Side-chain swaps in a minibinder

The target is an integrase DNA-binding domain-containing protein from Alphaproteobacteria.

Target sequence: MAQAKLTKRTLDALTAPETGQTFVWDTEIKGFGVRIGAAGTKTFVIQYMNTEGRIRRVKLGRFGVLTVDQARDLAKIKLGAVASGEDPAEDARRARNEMNVSELCEW

Starting binder: HHYHLDFDKLEDFILDLLLNVEDTEVKRRVYERQARLRRAYKANGGNSGPLTPEEKKYLRQIIDIMEASGEFSPEAIAILKAVVNA

Structure prediction before any mutation:
């Protein structure tokens, strides 16, 4: 399992996989990480175990839209909500089901 | 105004759908088609307009894999179908 302290410098040094996506997990906040897609896009995520014992991952936002510090702060909030019994992955699934094609477009 | 498909957002959407998929073979098959889709996109100069026939071919293959797996919501599949048929 790849781990590093997530900073702008460490993220800038990450290399994209040939295919698919890979993850690097923050050494400071358990369950905070970054996803790197084959296209080089880096996206902050959290990972946690829900009350059913299943591992869940939730996207926080893209590197470049969020700074590392903003993402770390958001991760603390979301992981804190998990500790109090909430399930952010379910909320994200619900929101995704309401998405439409126009959200994949630019004006 | 004319709508322009954002290829990076399309790829991110597909990666998001795979975020909680545990079936490694489904993921492998989708990732392979995404790589071909990205290569076709780059070969066409990275155009943000409508998908080319080659790009539509690979996106349709992704849709077929996802539908056959049964692991994706009908709403997510419908979004991808709307993109490929646009």
């Amino acid at each position: 399992m790849a781990q590093a302290k997530l900073t702008k410098r460490t993220l800038d040094a990450l290399t994209a996989p040939e295919t698919g996506q890979t993850f690097v997990w923050d050494t400071e906040i358990k369950g905070f990480g970054v996803r790197i897609g084959a296209a080089g896009t880096k996206t902050f995520v959290i990972q946690y175990m829900n009350t059913e014992g299943r591992i869940r991952r939730v996207k926080l936002g893209r590197f470049g839209v969020l700074t590392v510090d903003q993402a770390r702060d958001l991760a603390k909030i979301k992981l804190g909500a998990v500790a109090s019994g909430e399930d952010p992955a379910e909320d994200a699934r619900r929101a995704r089901n309401e998405m439409n094609v126009s959200e994949l477009c630019e004006w | 105004h004319h709508y322009h498909l954002d290829f990076d957002k399309l790829e991110d959407f597909i990666l998001d759908l795979l975020l909680n998929v545990e079936d490694t073979e489904v993921k492998r098959r989708v990732y392979e088609r995404q790589a071909r889709l990205r290569r076709a996109y780059k070969a066409n100069g990275g155009n943000s307009g409508p998908l080319t026939p080659e790009e539509k071919k690979y996106l349709r293959q992704i849709i077929d894999i996802m539908e056959a797996s049964g692991e994706f919501s009908p709403e997510a599949i419908a979004i991808l179908k709307a993109v490929v048929n646009a």

All structures and binding changes here are computational predictions, not experimental observations.

Problem 1. What does p.Asn20Asp/p.Ile79Lys do to the starting binder, the first parent?

Solution. Predicted binding is about the same, so the parent stays. Loop residue Asp20 adds salt bridges to target Arg56 and Arg93, and Lys79 in helix 4 hydrogen-bonds to the target backbone where isoleucine only packed. These contacts do not explain the lack of gain.

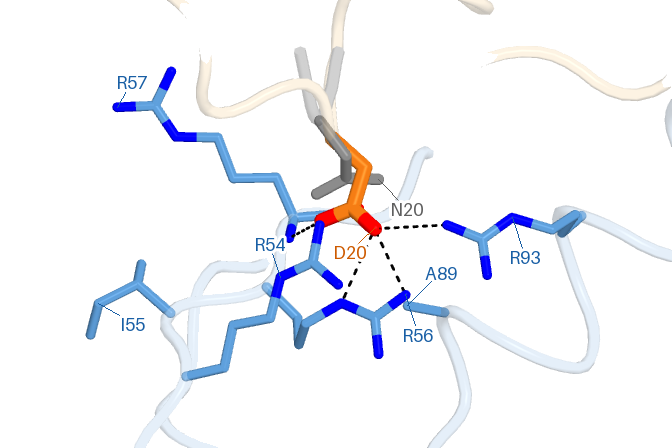
The swap p.Asn20Asp near target Arg56, Arg57 and Arg93, with the old side chain gray, the new orange and target residues blue. Dashes in these pictures mark polar contacts in a single prediction; the discussion ignores those that don't recur across predictions.

Problem 2. How does p.Leu5Ile/p.Glu11Tyr/p.Phe13Tyr compare with the parent?

Solution. It is a comparable predicted binder and is not kept. In helix 1, Tyr11 rests on target Ala39, which glutamate only grazed, and Tyr13 retains phenylalanine's packing while hydrogen-bonding to the backbone of target Arg96. Binder position 5 remains peripheral.

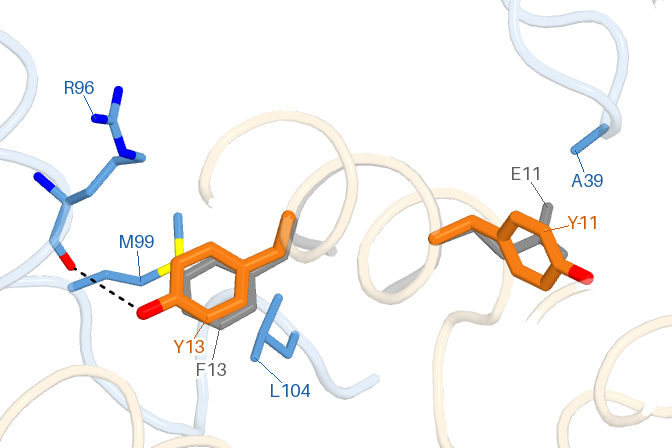
The swaps p.Glu11Tyr/p.Phe13Tyr with target Ala39, Arg96, Met99 and Leu104.

Problem 3. What follows from p.Lys9Arg/p.Leu15Glu in helix 1?

Solution. The variant is predicted to bind more weakly and is dropped. Arg9 adds a hydrogen bond to target Cys105. Glu15 gives up leucine's packing on target Gln21 and pairs with target Arg35, which loses its bridge to binder Asp16. The two acids may compete for one partner.

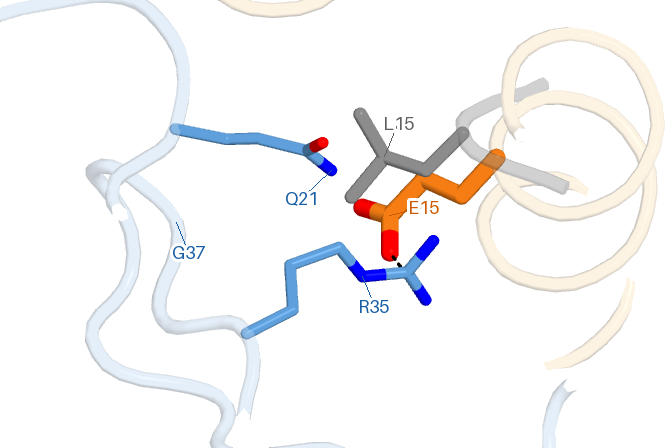
The swap p.Leu15Glu with target Gln21 and Arg35.

Problem 4. How does p.Asp8Trp/p.Asp12Ala in helix 1 fare?

Solution. It is a far poorer predicted binder, with no reliable placement on the target. Binder Asp8 had no steady partner, but Asp12 bridged to target Arg35 and Arg62. Either the lost charge or tryptophan's bulk could be responsible.

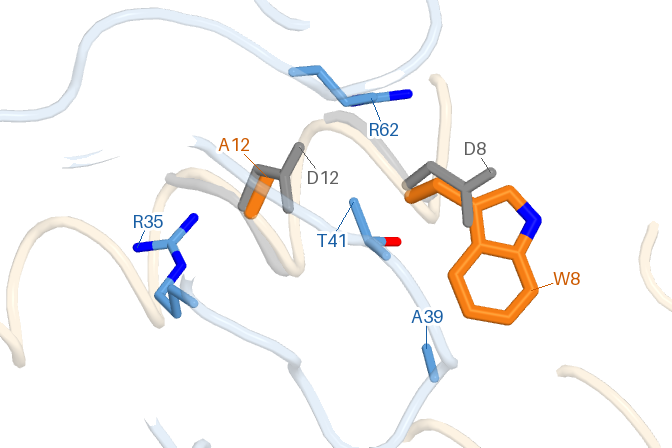
The swaps p.Asp8Trp/p.Asp12Ala on the parent's pose, near target Arg35, Ala39 and Arg62.

Problem 5. What is the effect of p.Tyr3Phe/p.Arg39Glu?

Solution. Predicted binding hardly changes, and the parent stays. Loop residue Phe3 keeps tyrosine's contact with target Trp107 but not Cys105. Binder position 39, in helix 2, has no steady partner with either charge.

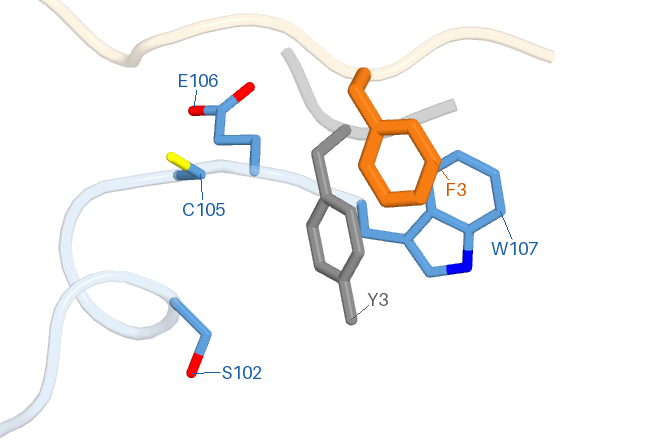
The swap p.Tyr3Phe with target Cys105 and Trp107.

Problem 6. What happens with p.Asp6Met/p.Leu19Tyr?

Solution. Much weaker binding is predicted, and the pose is uncertain. Loop residue Asp6 bonded to target Leu104 through its backbone, while Leu19 in helix 1 nestled against target Phe23, Arg57 and Val58. Tyrosine may be too large there, though neither swap is tested alone.

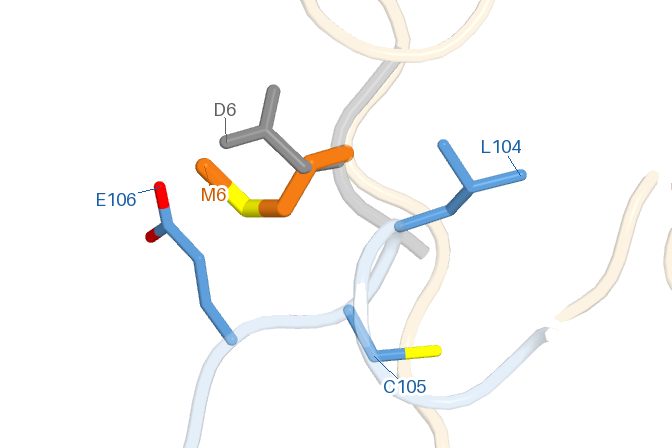
The swap p.Asp6Met on the parent's pose, near target Leu104 and Glu106.

Problem 7. How does p.Asn20Asp/p.Tyr31Glu/p.Ile79Lys compare?

Solution. It is a better predicted binder and becomes the parent. Asp20 keeps asparagine's hydrogen bond to the backbone of target Arg57 and adds a salt bridge to target Arg56. Lys79 adds bonds to the target backbone at Arg96, Asn97 and Met99. In helix 2, Glu31 still hydrogen-bonds to target Gln21 but loses tyrosine's packing.

Only p.Tyr31Glu separates this from the first variant, so it makes the difference in this combination. Perhaps the smaller side chain lets the binder settle differently, since binder Asp8 now meets target Ala39 and binder Asp12 bonds to target Thr41.

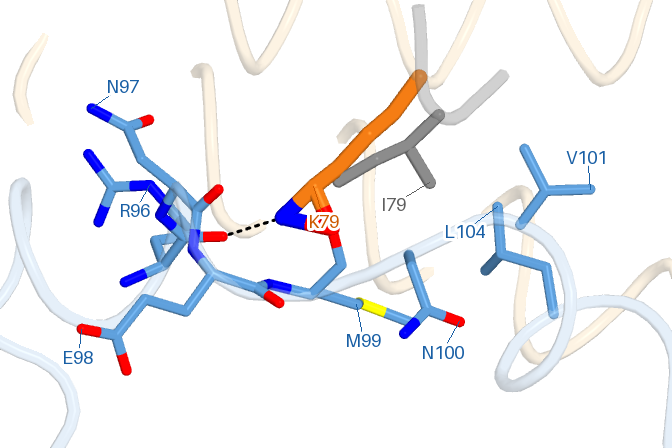
The swap p.Ile79Lys with target Arg96, Asn97, Met99 and Asn100.

Problem 8. What does p.Tyr41Arg/p.Val84Ala do to this parent?

Solution. The variant is predicted to bind far more weakly and cannot be placed with confidence. Neither binder position, in helices 2 and 4, had a steady target partner, so contacts leave the loss unexplained.

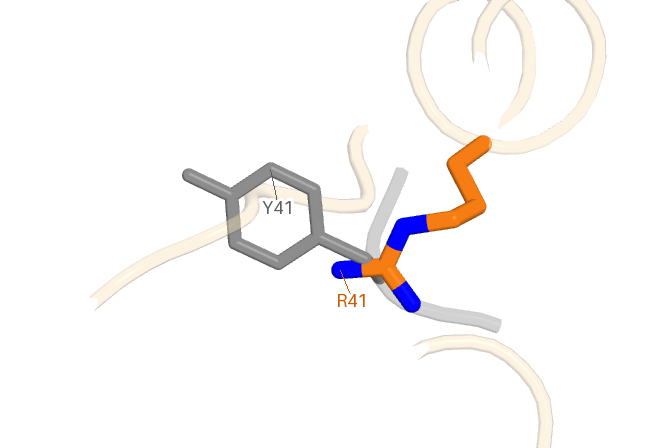
The swap p.Tyr41Arg on the parent's pose, with no target residue close enough to draw.

Problem 9. What comes of p.Leu10Phe/p.Leu15Phe/p.Leu17Phe in helix 1?

Solution. The result is a much poorer predicted binder. Phe10 and Phe17 keep the leucines' neighbours, but Phe15 leaves target Gln21 to lie against target Arg35, Thr43 and Lys59. Binder Asp8 and Asp12 lose target Ala39 and Thr41, suggesting that the added bulk unseats the helix.

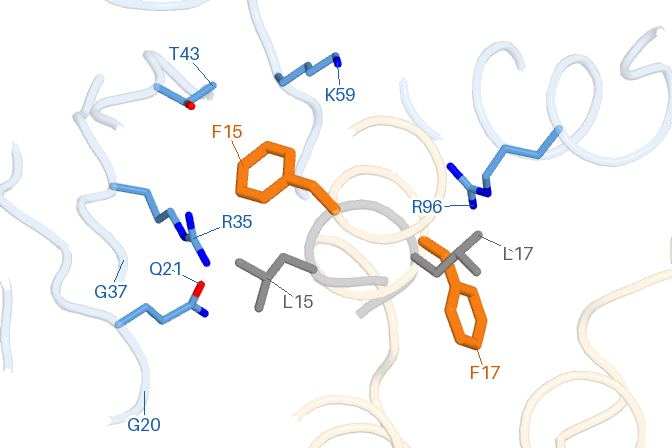
The swaps p.Leu15Phe/p.Leu17Phe with target Gln21, Arg35, Lys59 and Arg96.

Problem 10. How does p.Asp20Gln/p.Lys79Leu fare?

Solution. Predicted binding is far weaker, with no dependable pose. Glutamine cannot replace the salt bridge to target Arg56, and leucine's side chain cannot hydrogen-bond to the target backbone as lysine's did. Either loss may matter.

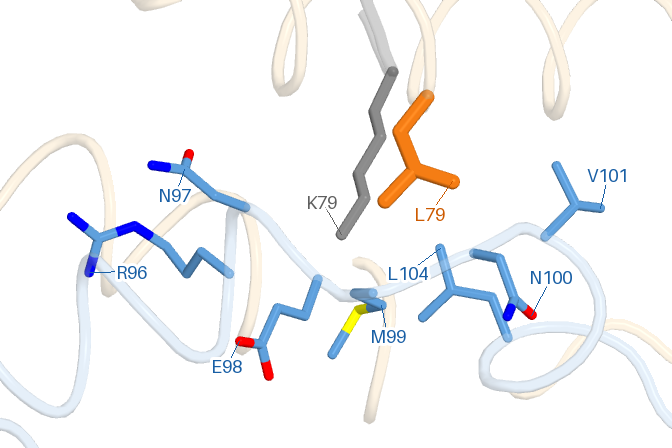
The swap p.Lys79Leu with target Arg96, Asn97 and Met99.

Problem 11. What results from p.Asp6Trp/p.Leu19His?

Solution. This is a far poorer predicted binder whose placement is unresolved. Binder Asp6 bonded through its backbone, whereas Leu19 filled a patch formed by target Phe23, Val45, Arg57, Val58 and Lys59. Polar histidine probably suits that greasy surface badly, but position 6 again changes alongside it.

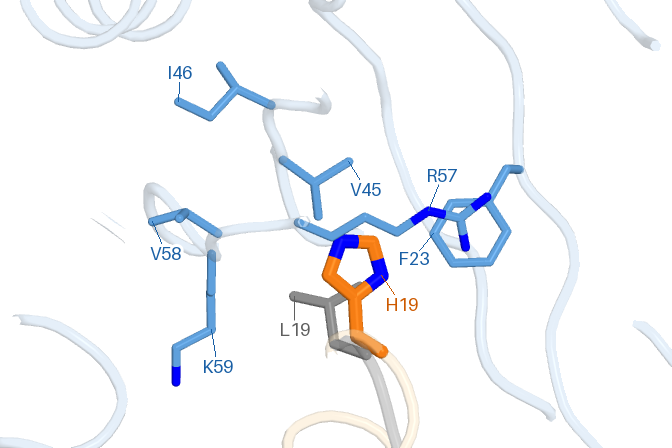
The swap p.Leu19His on the parent's pose, near target Phe23, Val45 and Val58.

Problem 12. What is the effect of p.Tyr41Arg/p.Lys42Arg in helix 2?

Solution. The variant is predicted to bind more tightly and becomes the parent. Where lysine had no steady partner, Arg42 hydrogen-bonds to the backbone of target Glu18, plausibly through its longer reach. Binder Arg38 also gains packing on target Thr19. Arg41 makes no lasting contact, so its share is unknown, but its presence suggests that it does not alone explain the loss with p.Tyr41Arg/p.Val84Ala.

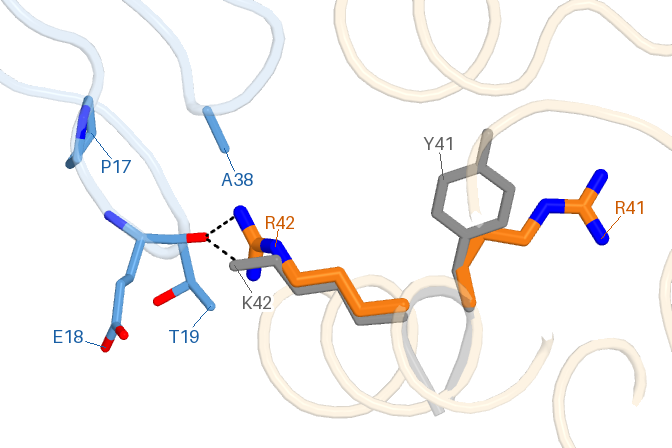
The swaps p.Tyr41Arg/p.Lys42Arg near target Glu18 and Thr19, with the old binder laid onto the new pose.

Problem 13. How does p.Asp8Ile/p.Asp12Gln compare with this parent?

Solution. It is predicted to bind much more weakly, in no clear orientation. Binder Asp8 lay against target Ala39, and Asp12 hydrogen-bonded to target Thr41. As in the earlier swap of both, removing two short acids near target arginines may be costly.

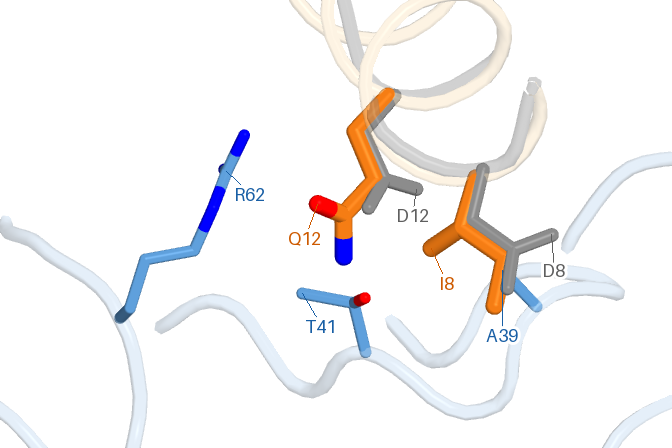
The swaps p.Asp8Ile/p.Asp12Gln on the parent's pose, near target Ala39, Thr41 and Arg62.

Problem 14. What happens with p.Asp16Phe/p.Glu22Arg/p.Glu75Asp?

Solution. Predicted binding weakens sharply, and the pose is doubtful. Asp16 in helix 1 bridged to target Arg35, Lys59 and Arg62, which phenylalanine cannot do. Loop residue Glu22 paired with target Arg54, which arginine would likely repel. Binder Glu75 had no steady contact.

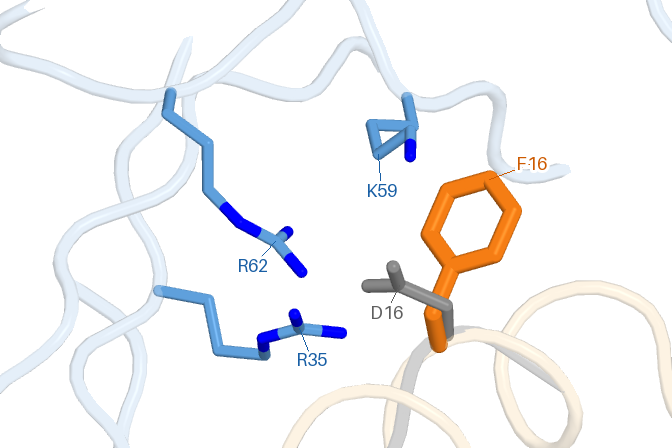
The swap p.Asp16Phe on the parent's pose, near target Arg35, Lys59 and Arg62.

Problem 15. What follows from p.Glu11Phe/p.Glu22Asp?

Solution. A far poorer predicted binder results, without a trustworthy pose. Binder Glu11 only brushed target Ala38 and Ala39, and tyrosine was tolerated there in an earlier parent. That hints that Asp22 is too short to reach target Arg54, though the swaps are not separated.

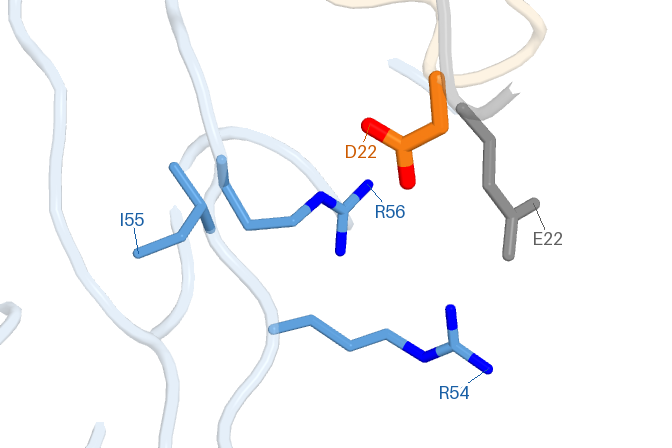
The swap p.Glu22Asp with target Arg54 and Arg56.

Problem 16. How does p.Asp8Glu/p.Asp20Asn/p.Val84Leu fare?

Solution. It is predicted to bind far more weakly, and its placement is uncertain. Asn20 forfeits the charge that paired with target Arg56, and the longer Glu8 may crowd target Ala39. Binder Val84 had no steady target contact but might support the fold.

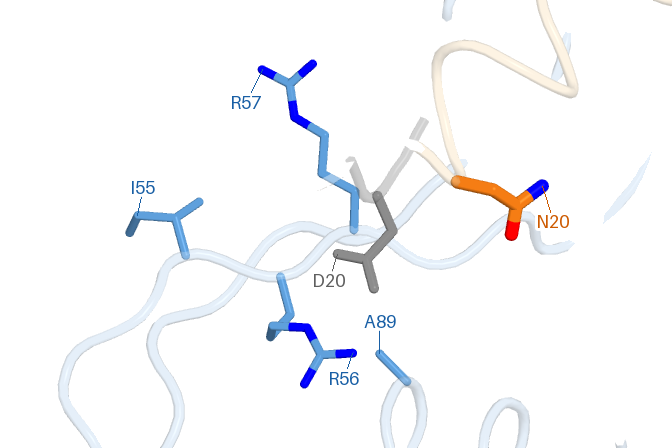
The swap p.Asp20Asn on the parent's pose, near target Arg56 and Arg57.

Problem 17. What does p.Leu19Glu/p.Glu22Gln/p.Glu31Met do?

Solution. It gives a much poorer predicted binder with no settled pose. Glu19 would bury a charge where leucine met target Phe23 and Val45, and Gln22 cannot form a salt bridge with target Arg54. Binder Glu31 only skimmed target Gln21, leaving that swap's role unclear.

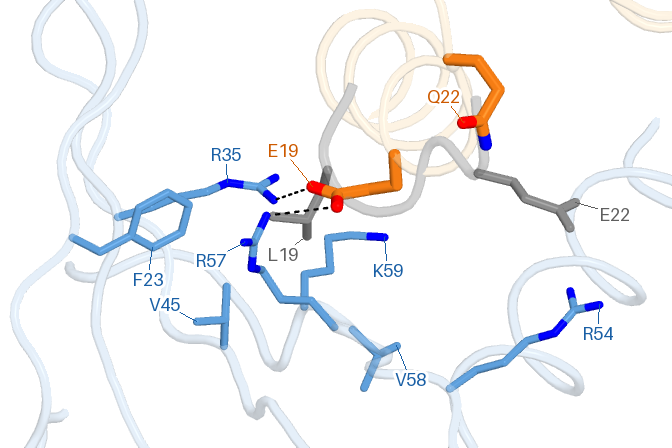
The swaps p.Leu19Glu/p.Glu22Gln with target Phe23, Val45 and Arg54.

Problem 18. What comes of p.Asp8Asn/p.Asp20Gln/p.Arg42Lys?

Solution. Far weaker binding is predicted, and the binder shifts. Asn8 still meets target Ala39, but Gln20 merely grazes target Arg56 and Arg57, where aspartate made polar bonds. Lys42 loses the bond to target Glu18. Releasing both anchors may let the binder slide.

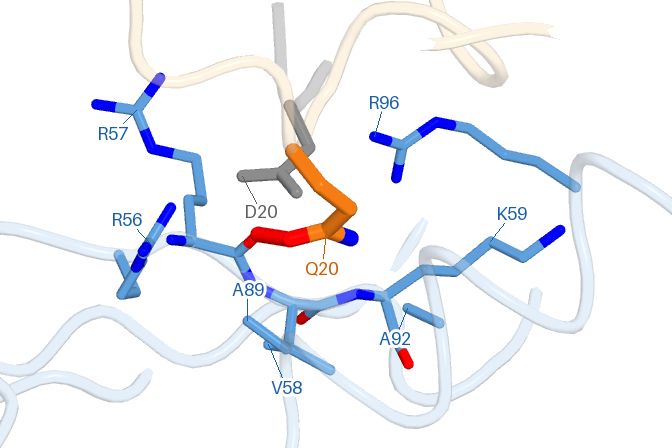
The swap p.Asp20Gln with target Arg56, Arg57 and Ala89.

The best design overall comes from Problem 12. It carries p.Asn20Asp/p.Tyr31Glu/p.Tyr41Arg/p.Lys42Arg/p.Ile79Lys and is a far better predicted binder than the start, with a confidently modelled interface.

Final binder: HHYHLDFDKLEDFILDLLLDVEDTEVKRRVEERQARLRRARRANGGNSGPLTPEEKKYLRQIIDIMEASGEFSPEAIAKLKAVVNA

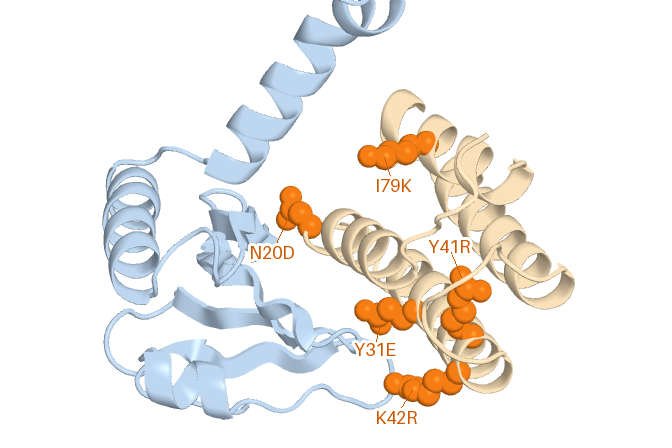
The final complex, with the target pale blue, the binder pale orange and side chains that differ from the start as orange spheres.

The predictions favor a binder that meets this basic surface with acids around a compact hydrophobic anchor. Binder Asp16 pairs with target Arg35, Lys59 and Arg62, Asp20 with target Arg56, and Glu22 with target Arg54, while the short Asp8 and Asp12 fit against target Ala39 and Thr41. Binder Leu19 covers the patch around target Phe23 and Val45, and Leu15 rests on target Gln21. In helix 2, the favored combination has glutamate at 31 and arginines at 41 and 42, with Arg42 reaching the backbone of target Glu18. Binder Lys79 is retained but is not among the final interface's main contacts.

The predictions disfavor neutralizing, reversing or resizing the acids of helix 1 and its following loop that carry the interface, and placing aromatic or charged side chains at binder positions 15 and 19. Because every variant combines swaps, these patterns are firmer than the verdict on any single residue.